Target, a ketosteroid isomerase from Acidobacteriota: MASNNVETLRAAHESWNRRDFAGVVRNSAESLVYTDNARSLSLNGPDKFREWTEAWAKAFSDGRITKPEYIDAGDIVIARFTAEGTNDGPFGSLPPTGGKMSLPFCEICHFDKQGRIVSGGCYYDQYTLLTQLGHIQPLAEAA

Starting design, a 64-residue minibinder: NREELEMEEYTLKGYIKRVTEAIKEHREKGTKRALRQAKTLEKYLKQYKKELVEVEKELEEVNQ

In silico complex, binder last:
């Protein structure tokens, strides 16, 4: 059977796919610090993390976490998945472009002994995302 | 300069094509949420088309 920590992270991802944002943060510690490493954003507390997850759902109304794989390292869980969706809503100051996202993520979460997520962060390629959405053009090959 | 305007034209044409396709897909789905998203996208489509007209006018002036 998968560990309790793996199942906690899996349940959070499944909650996001259902737009159950209360479920996304249900097992986060009040002291949570979550980092979007592609944008250098620190999200302090479950409320700020929830807002961040809602922003992705607003930008991609058909967005889904797909093909999740979990690595159980005890009080650390690593998740790899693909985020897919159509850019059909604004994302912060970025207007919708109709672009199709298909973007690998790596997420690393740390758990306390009560099974709460106390810190976490995600990694994804911002250049790939912005290129897929059409906000930037492919860079010229180095000379 | 001309190269910057040509890139902007290319980008806007891409936006217009993809947003138009997304609007069609949402209208075909027909759920209350999809129709709301289609209305949001229609606003941006109008804006992108207006911007494209402006860019193409500038390109005509530069290409004299």
């Amino acid at each position: 059977m998968a560990s309790n920590n793996v199942e906690t992270l899996r349940a959070a991802h499944e909650s996001w796919n259902r737009r159950d944002f209360a479920g996304v943060v249900r097992n986060s510690a009040e002291s949570l610090v979550y980092t979007d490493n592609a944008r250098s954003l620190s999200l302090n507390g479950p409320d700020k993390f929830r807002e961040w997850t809602e922003a992705w759902a607003k930008a991609f109304s058909d967005g889904r976490i797909t093909k999740p794989e979990y690595i159980d390292a005890g009080d650390i869980v690593i998740a790899r998945f693909t985020a897919e969706g159509t850019n059909d809503g604004p994302f912060g100051s970025l207007p919708p472009t109709g672009g199709k996202m298909s973007l690998p993520f790596c997420e690393i979460c740390h758990f306390d002994k009560q099974g709460r997520i106390v810190s976490g962060g995600c990694y994804y390629d911002q250049y790939t995302l912005l290129t897929q959405l059409g906000h930037i053009q492919p860079l010229a090959e180095a000379a | 300069n001309r190269e910057e305007l040509e890139m902007e034209e290319y980008t806007l044409k891409g936006y217009i094509k993809r947003v138009t396709e997304a609007i069609k897909e949402h209208r075909e789905k027909g759920t209350k949420r999809a129709l709301r998203q289609a209305k949001t996208l229609e606003k941006y489509l109008k804006q992108y088309k207006k911007e494209l007209v402006e860019v193409e006018k500038e390109l005509e002036e530069v290409n004299q």

The binder presents two helices to a patch of target loops and short strands. On its first helix, Y15, R18 and V19 lie against the target's T97, G98 and G134, while M7 and Y10 touch the target's Q137. Further along, binder E25 forms a salt bridge with target K100, and binder H26 hydrogen bonds to target D88. The second helix brings Q37, L41, Y44 and Y48 to the target's S61, D88 and three prolines, P90, P95 and P96.

All structures and effects on binding described here come from computation, and only experiments could confirm them.

## Step 1: L41→N

L41, on the binder's second helix, rests against the target's D88 and P96. Asparagine is similar in size but polar. The mutation is predicted to impair binding, and the model cannot place the variant with confidence. A likely reason is that an amide gives up water to enter an interface and needs hydrogen bonds in return, which a proline ring is poorly equipped to offer. L41 stays.

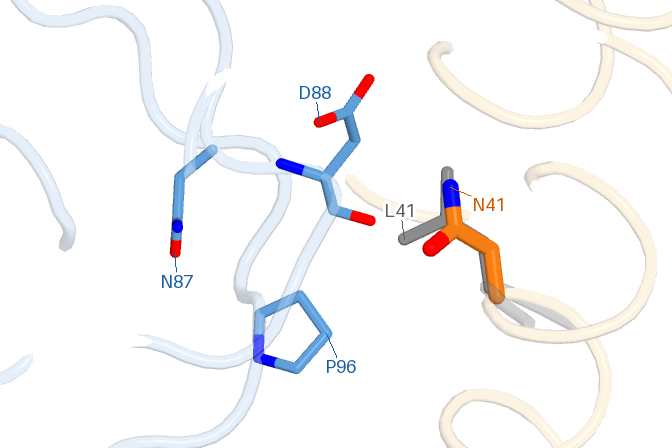
L41→N beside target N87, D88 and P96, with the old side chain in gray, the new one in orange and target residues in blue. Only one of the repeated predictions is pictured each time, with dashes for its possible hydrogen bonds; the text counts only contacts that most of the models share.

## Step 2: H26→K

H26, on the first helix, hydrogen bonds to the target's D88. With lysine in its place, the modelled interaction gets stronger. K26 forms a salt bridge with target D62 and both touches and hydrogen bonds to target T86. Its length and dependable positive charge probably suit this acidic area better than histidine does.

Other contacts shift too. Binder Y15 gains the target's P95 and H135, binder R18 moves from target G98 to G134, and binder Q37 loses its bond to the backbone of target D88. The design with K26 becomes the best design so far.

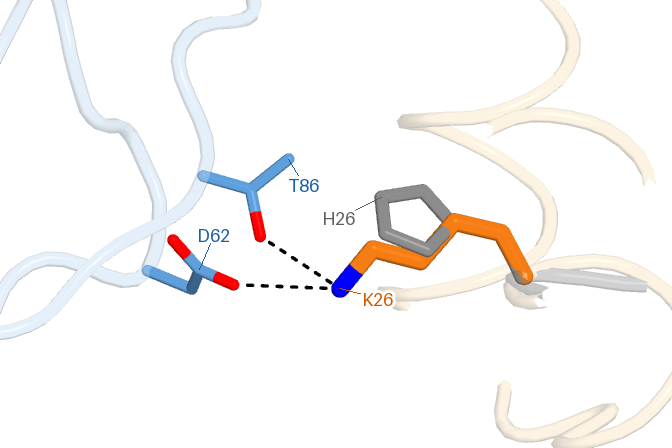
H26→K near target D62 and T86, with the two designs superimposed.

## Step 3: Y48→F

Y48, on the second helix, lies against target P95 and hydrogen bonds to the backbone of target P96. Phenylalanine keeps the ring and omits the hydroxyl. This is predicted to be very damaging, and no reliable arrangement of the complex emerges. Since the hydroxyl is the only difference, its bond to the target backbone is probably what the variant lacks. Y48 is kept.

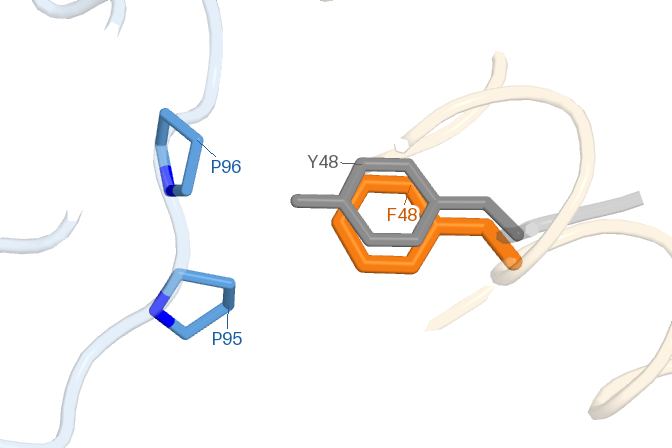
Y48→F next to target P95 and P96.

## Step 4: Q37→L

In the best design so far, Q37 on the second helix touches target D62 and hydrogen bonds to the target's S61, D62 and D88. The leucine variant comes out far behind in the prediction, with its position on the target uncertain. Leucine's side chain cannot hydrogen bond, so it presumably leaves these polar groups without a partner. The mutation is dropped.

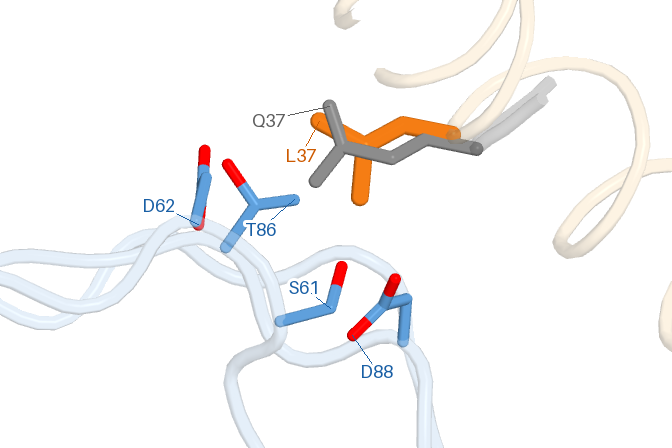
Q37→L among target S61, D62, T86 and D88.

## Step 5: E6→I and R18→L

Both mutations exchange a charged residue on the first helix for a hydrophobic one. E6 has no lasting contact with the target, whereas R18 touches target G134. Together they are predicted to impair binding.

I6 also stays clear of the target, but the binder now docks differently, with L18 against the target's C106, E107, I108 and Y123. The added hydrophobic surface may favor this other site, although the effects of the two mutations cannot be separated. Neither is kept.

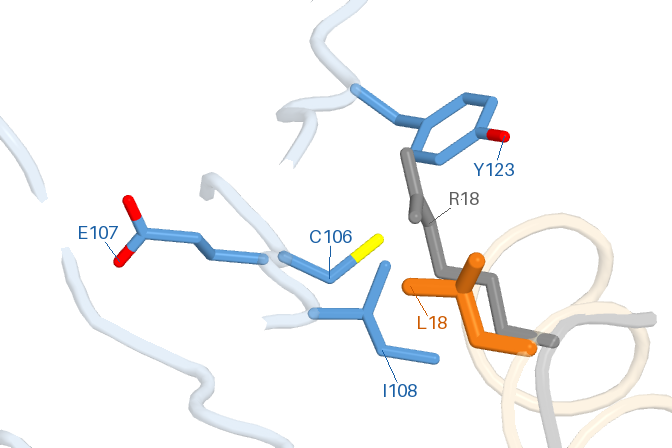
R18→L with target C106, E107, I108 and Y123, shown with the two designs superimposed.

## Step 6: R18→S

Here R18, still against target G134, is replaced alone by the small, polar serine. The modelled interaction gets much weaker, and the binder has no trustworthy placement. Serine is probably too short to reach the target surface that arginine covers. R18 stays.

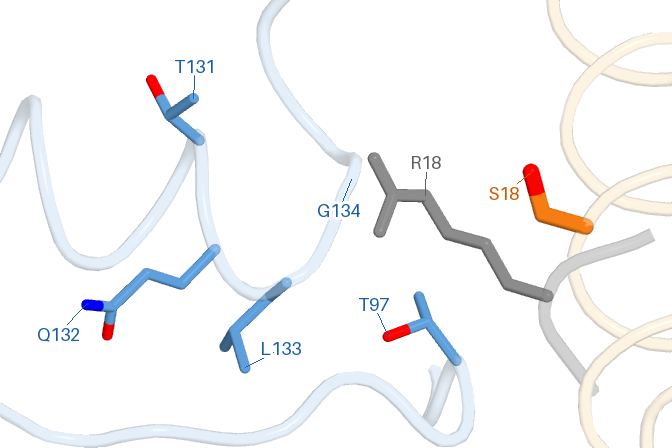
R18→S near target T97 and the stretch from T131 to G134.

## Step 7: K29→E

K29 sits near the end of the first helix and makes no consistent contact with the target. Reversing its charge is predicted to be advantageous. E29 makes no consistent contact either, so the contacts do not explain the gain. Longer-range electrostatics may contribute, since the target carries K100 in this region and the binder is rich in positive charge where its helices join. The best design so far now carries K26 and E29.

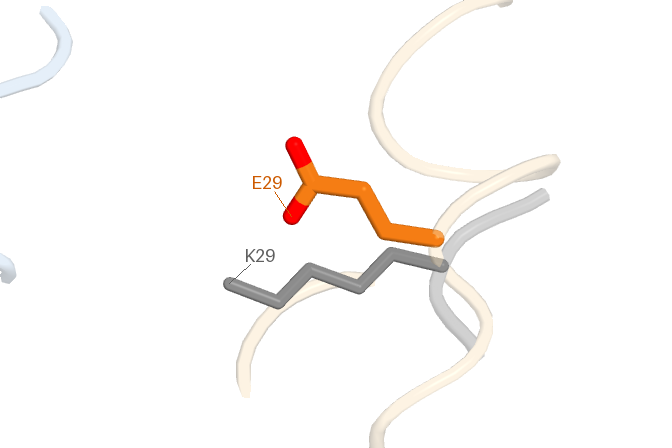
K29→E on the binder, with no target residue close enough to be drawn.

## Step 8: Q37→L with E29 present

Q37 still hydrogen bonds to the target's S61, D62 and D88 when leucine is tried in this new background. Once more, the mutation is predicted to impair binding severely.

This time there is a structure to inspect. L37 sits against target D62, T86 and D88 without the hydrogen bonds, while binder R18 gains contact with target T97 and binder T40 with target D88. Leucine evidently fits, which suggests that the problem is chemical: a hydrocarbon beside aspartates shields them from water and offers nothing in exchange. Q37 remains.

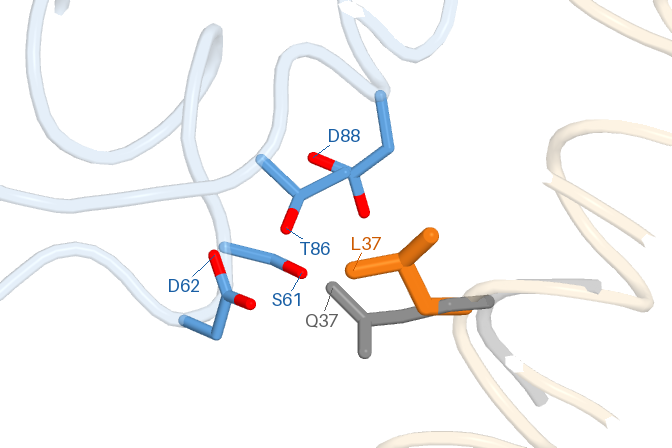
Q37→L in the E29 background, with target S61, D62, T86 and D88.

## Step 9: Y48→F with E29 present

Y48 continues to touch target P95 and bond to the backbone of target P96. Removing its hydroxyl in this background leaves the variant far behind in the prediction. F48 keeps the contact with P95 but loses the hydrogen bond, supporting the inference from step 3 that the ring alone is not enough. The tyrosine stays.

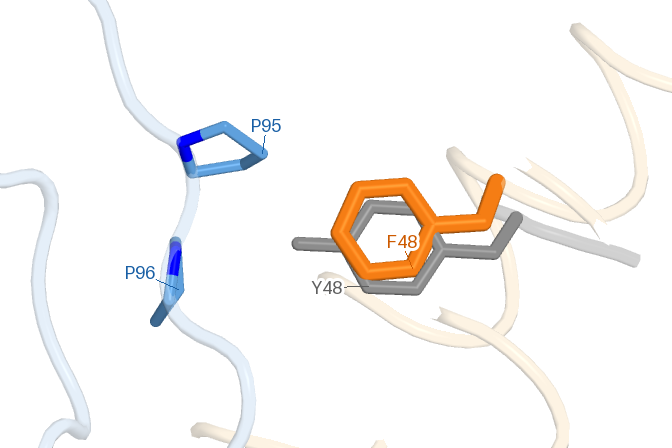
Y48→F in the E29 background, beside target P95 and P96.

## Step 10: Y15→R

Y15, on the first helix, lies against the target's P95, T97 and H135 and hydrogen bonds to that histidine. Arginine substitutes a flexible, charged chain for the ring. The change is predicted to be highly damaging, and the model settles on no dependable complex. Losing a broad, rigid surface probably leaves this part of the helix with too little support. The mutation is set aside.

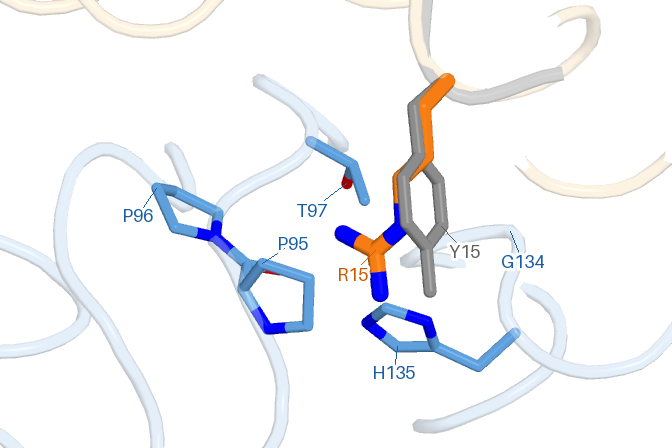
Y15→R near target P95, T97, G134 and H135, with the two designs superimposed.

## Step 11: R18→Y and Y44→L

In the best design so far, R18 touches target L133 and G134 and hydrogen bonds to the backbone of target Q132. Y44, on the second helix, rests on target P96. With both replaced, the modelled interaction gets far weaker and the binder's position is unclear.

Leucine removes an aromatic ring from a proline, often a favorable pairing, while tyrosine at position 18 might bury a hydroxyl without a partner. Either or both could be responsible, and neither is carried forward.

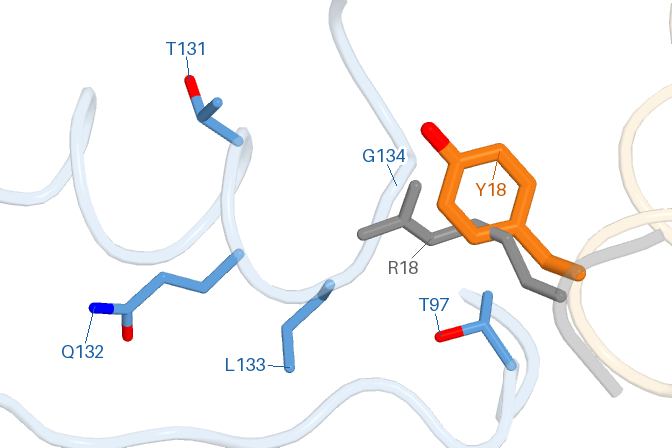
R18→Y, one of the paired mutations, near target T97 and T131 to G134.

## Step 12: R18→M

Methionine keeps much of the length of R18, which spans target Q132 to G134, but has no charge. The variant falls far behind in the prediction. The binder relocates, putting M18 against target E107, I108 and Y123, much as L18 did in step 5. These nonaromatic, hydrophobic side chains seem unable to hold the original site, perhaps because they lose arginine's polar head without adding a broad contact surface. R18 is retained.

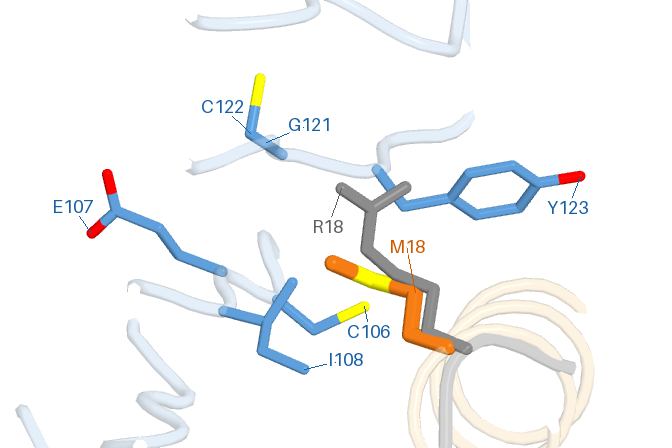
R18→M with target C106 to I108 and G121 to Y123, shown with the two designs superimposed.

## Step 13: Y15→Q and L41→Q

Y15 contacts the target's P95, T97 and H135, and L41 now lies against target D88 and G98. Glutamine at both positions is predicted to impair binding greatly, and no convincing complex results. Each helix gives up nonpolar surface, which fits steps 1 and 10, but the loss cannot be assigned to either mutation. Both are dropped.

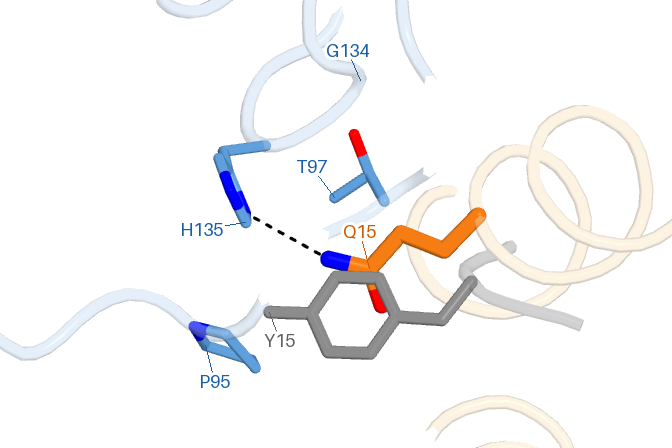
Y15→Q, one of the paired mutations, near target P95, T97, G134 and H135.

## Step 14: L41→N with K26 and E29 present

Asparagine again replaces L41, this time from its place against target D88 and G98. The prediction puts the variant far behind, with no secure placement on the target. Every amide tried here has accompanied a predicted loss, suggesting that this position needs a nonpolar side chain despite the nearby aspartate. L41 stays.

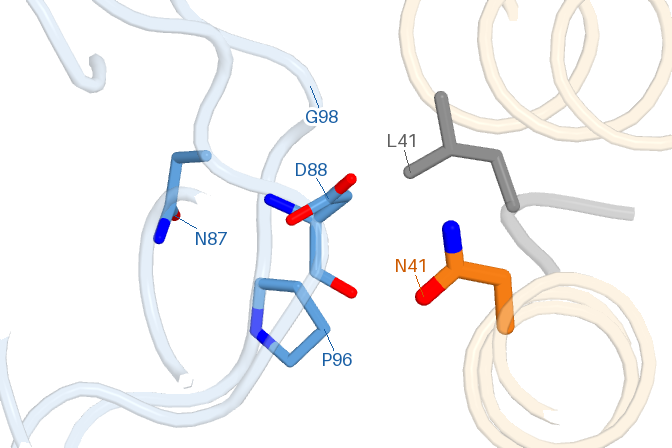
L41→N near target N87, D88, P96 and G98.

## Step 15: Y48→W

Tryptophan offers a larger ring and a different hydrogen bond donor in place of Y48, the partner of target P95 and P96. It is predicted to be strongly damaging, and the model cannot dock the variant reliably. The indole NH points differently from a tyrosine hydroxyl and probably cannot make the same backbone bond, while the extra bulk may also interfere. Y48 is kept.

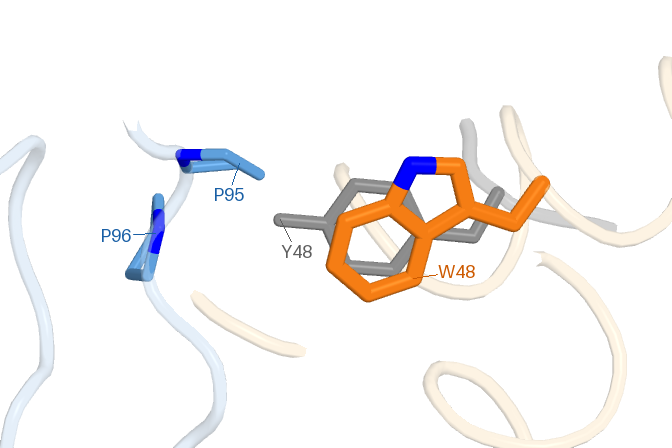
Y48→W beside target P95 and P96.

## Step 16: Y15→R and R18→F

These positions are one turn apart on the first helix. Y15 touches target P95, T97 and H135, and R18 runs along target Q132 to G134. Changing both is predicted to improve binding.

R15 keeps only the contact with target P95. F18 loses the backbone bond to target Q132 but spreads across the target's T97, G99, L133 and G134. Elsewhere, binder E29 forms a salt bridge with target K100, and binder K26 loses its salt bridge with target D62.

This variant differs from that of step 10 only by F18, so phenylalanine accounts for the predicted recovery when R15 is present. Its flat ring probably suits the exposed backbone at the glycines and replaces the support that Y15 gave. F18 was never tried alone, so whether R15 helps is unknown. Both mutations are kept.

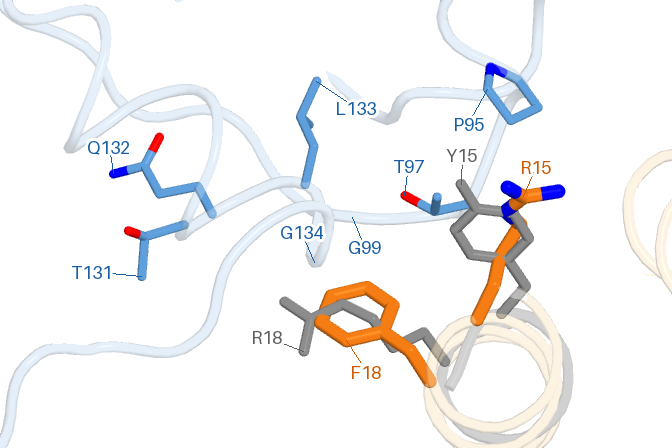
Y15→R and R18→F with target P95, T97, G99 and T131 to G134.

## What the predictions favor

The best design overall carries Y15→R, R18→F, H26→K and K29→E. It comes out far ahead of the starting design in the prediction, and its interface is modelled with confidence.

Final design: NREELEMEEYTLKGRIKFVTEAIKEKREEGTKRALRQAKTLEKYLKQYKKELVEVEKELEEVNQ

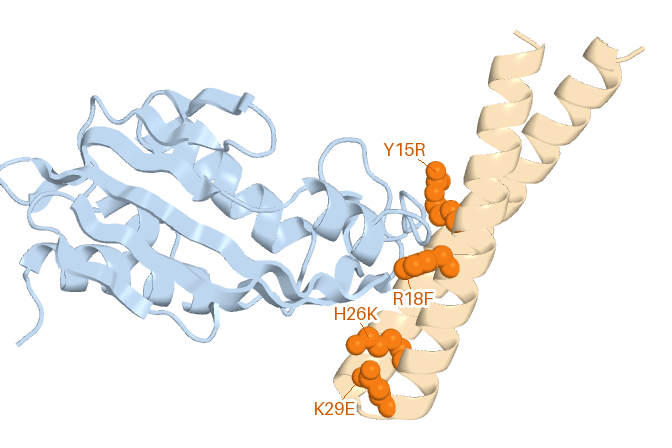
The final complex, with the target in pale blue, the binder in pale orange and side chains that differ from the start as orange spheres.

Along the target's P95 to G99 stretch, the predictions favor aromatic and nonpolar cover. Binder F18 bridges this stretch to target L133 and G134, and binder L41 covers target G98. Binder V19, A22 and Y44 add contact, though none was varied alone. Position 48 favors tyrosine specifically, with its ring on target P95 and its hydroxyl bonded to the backbone of target P96.

Around the target's D62, T86 and D88, the predictions favor polar partners: lysine at binder position 26 and glutamine at 37. Glutamate is favored at position 29, and in the final model it pairs with target K100.

The predictions argue against leucine at binder position 37, amides at 41, phenylalanine or tryptophan at 48, and small or nonaromatic hydrophobic residues at 18. They also argue against giving up the ring at position 15 unless phenylalanine supplies one at 18.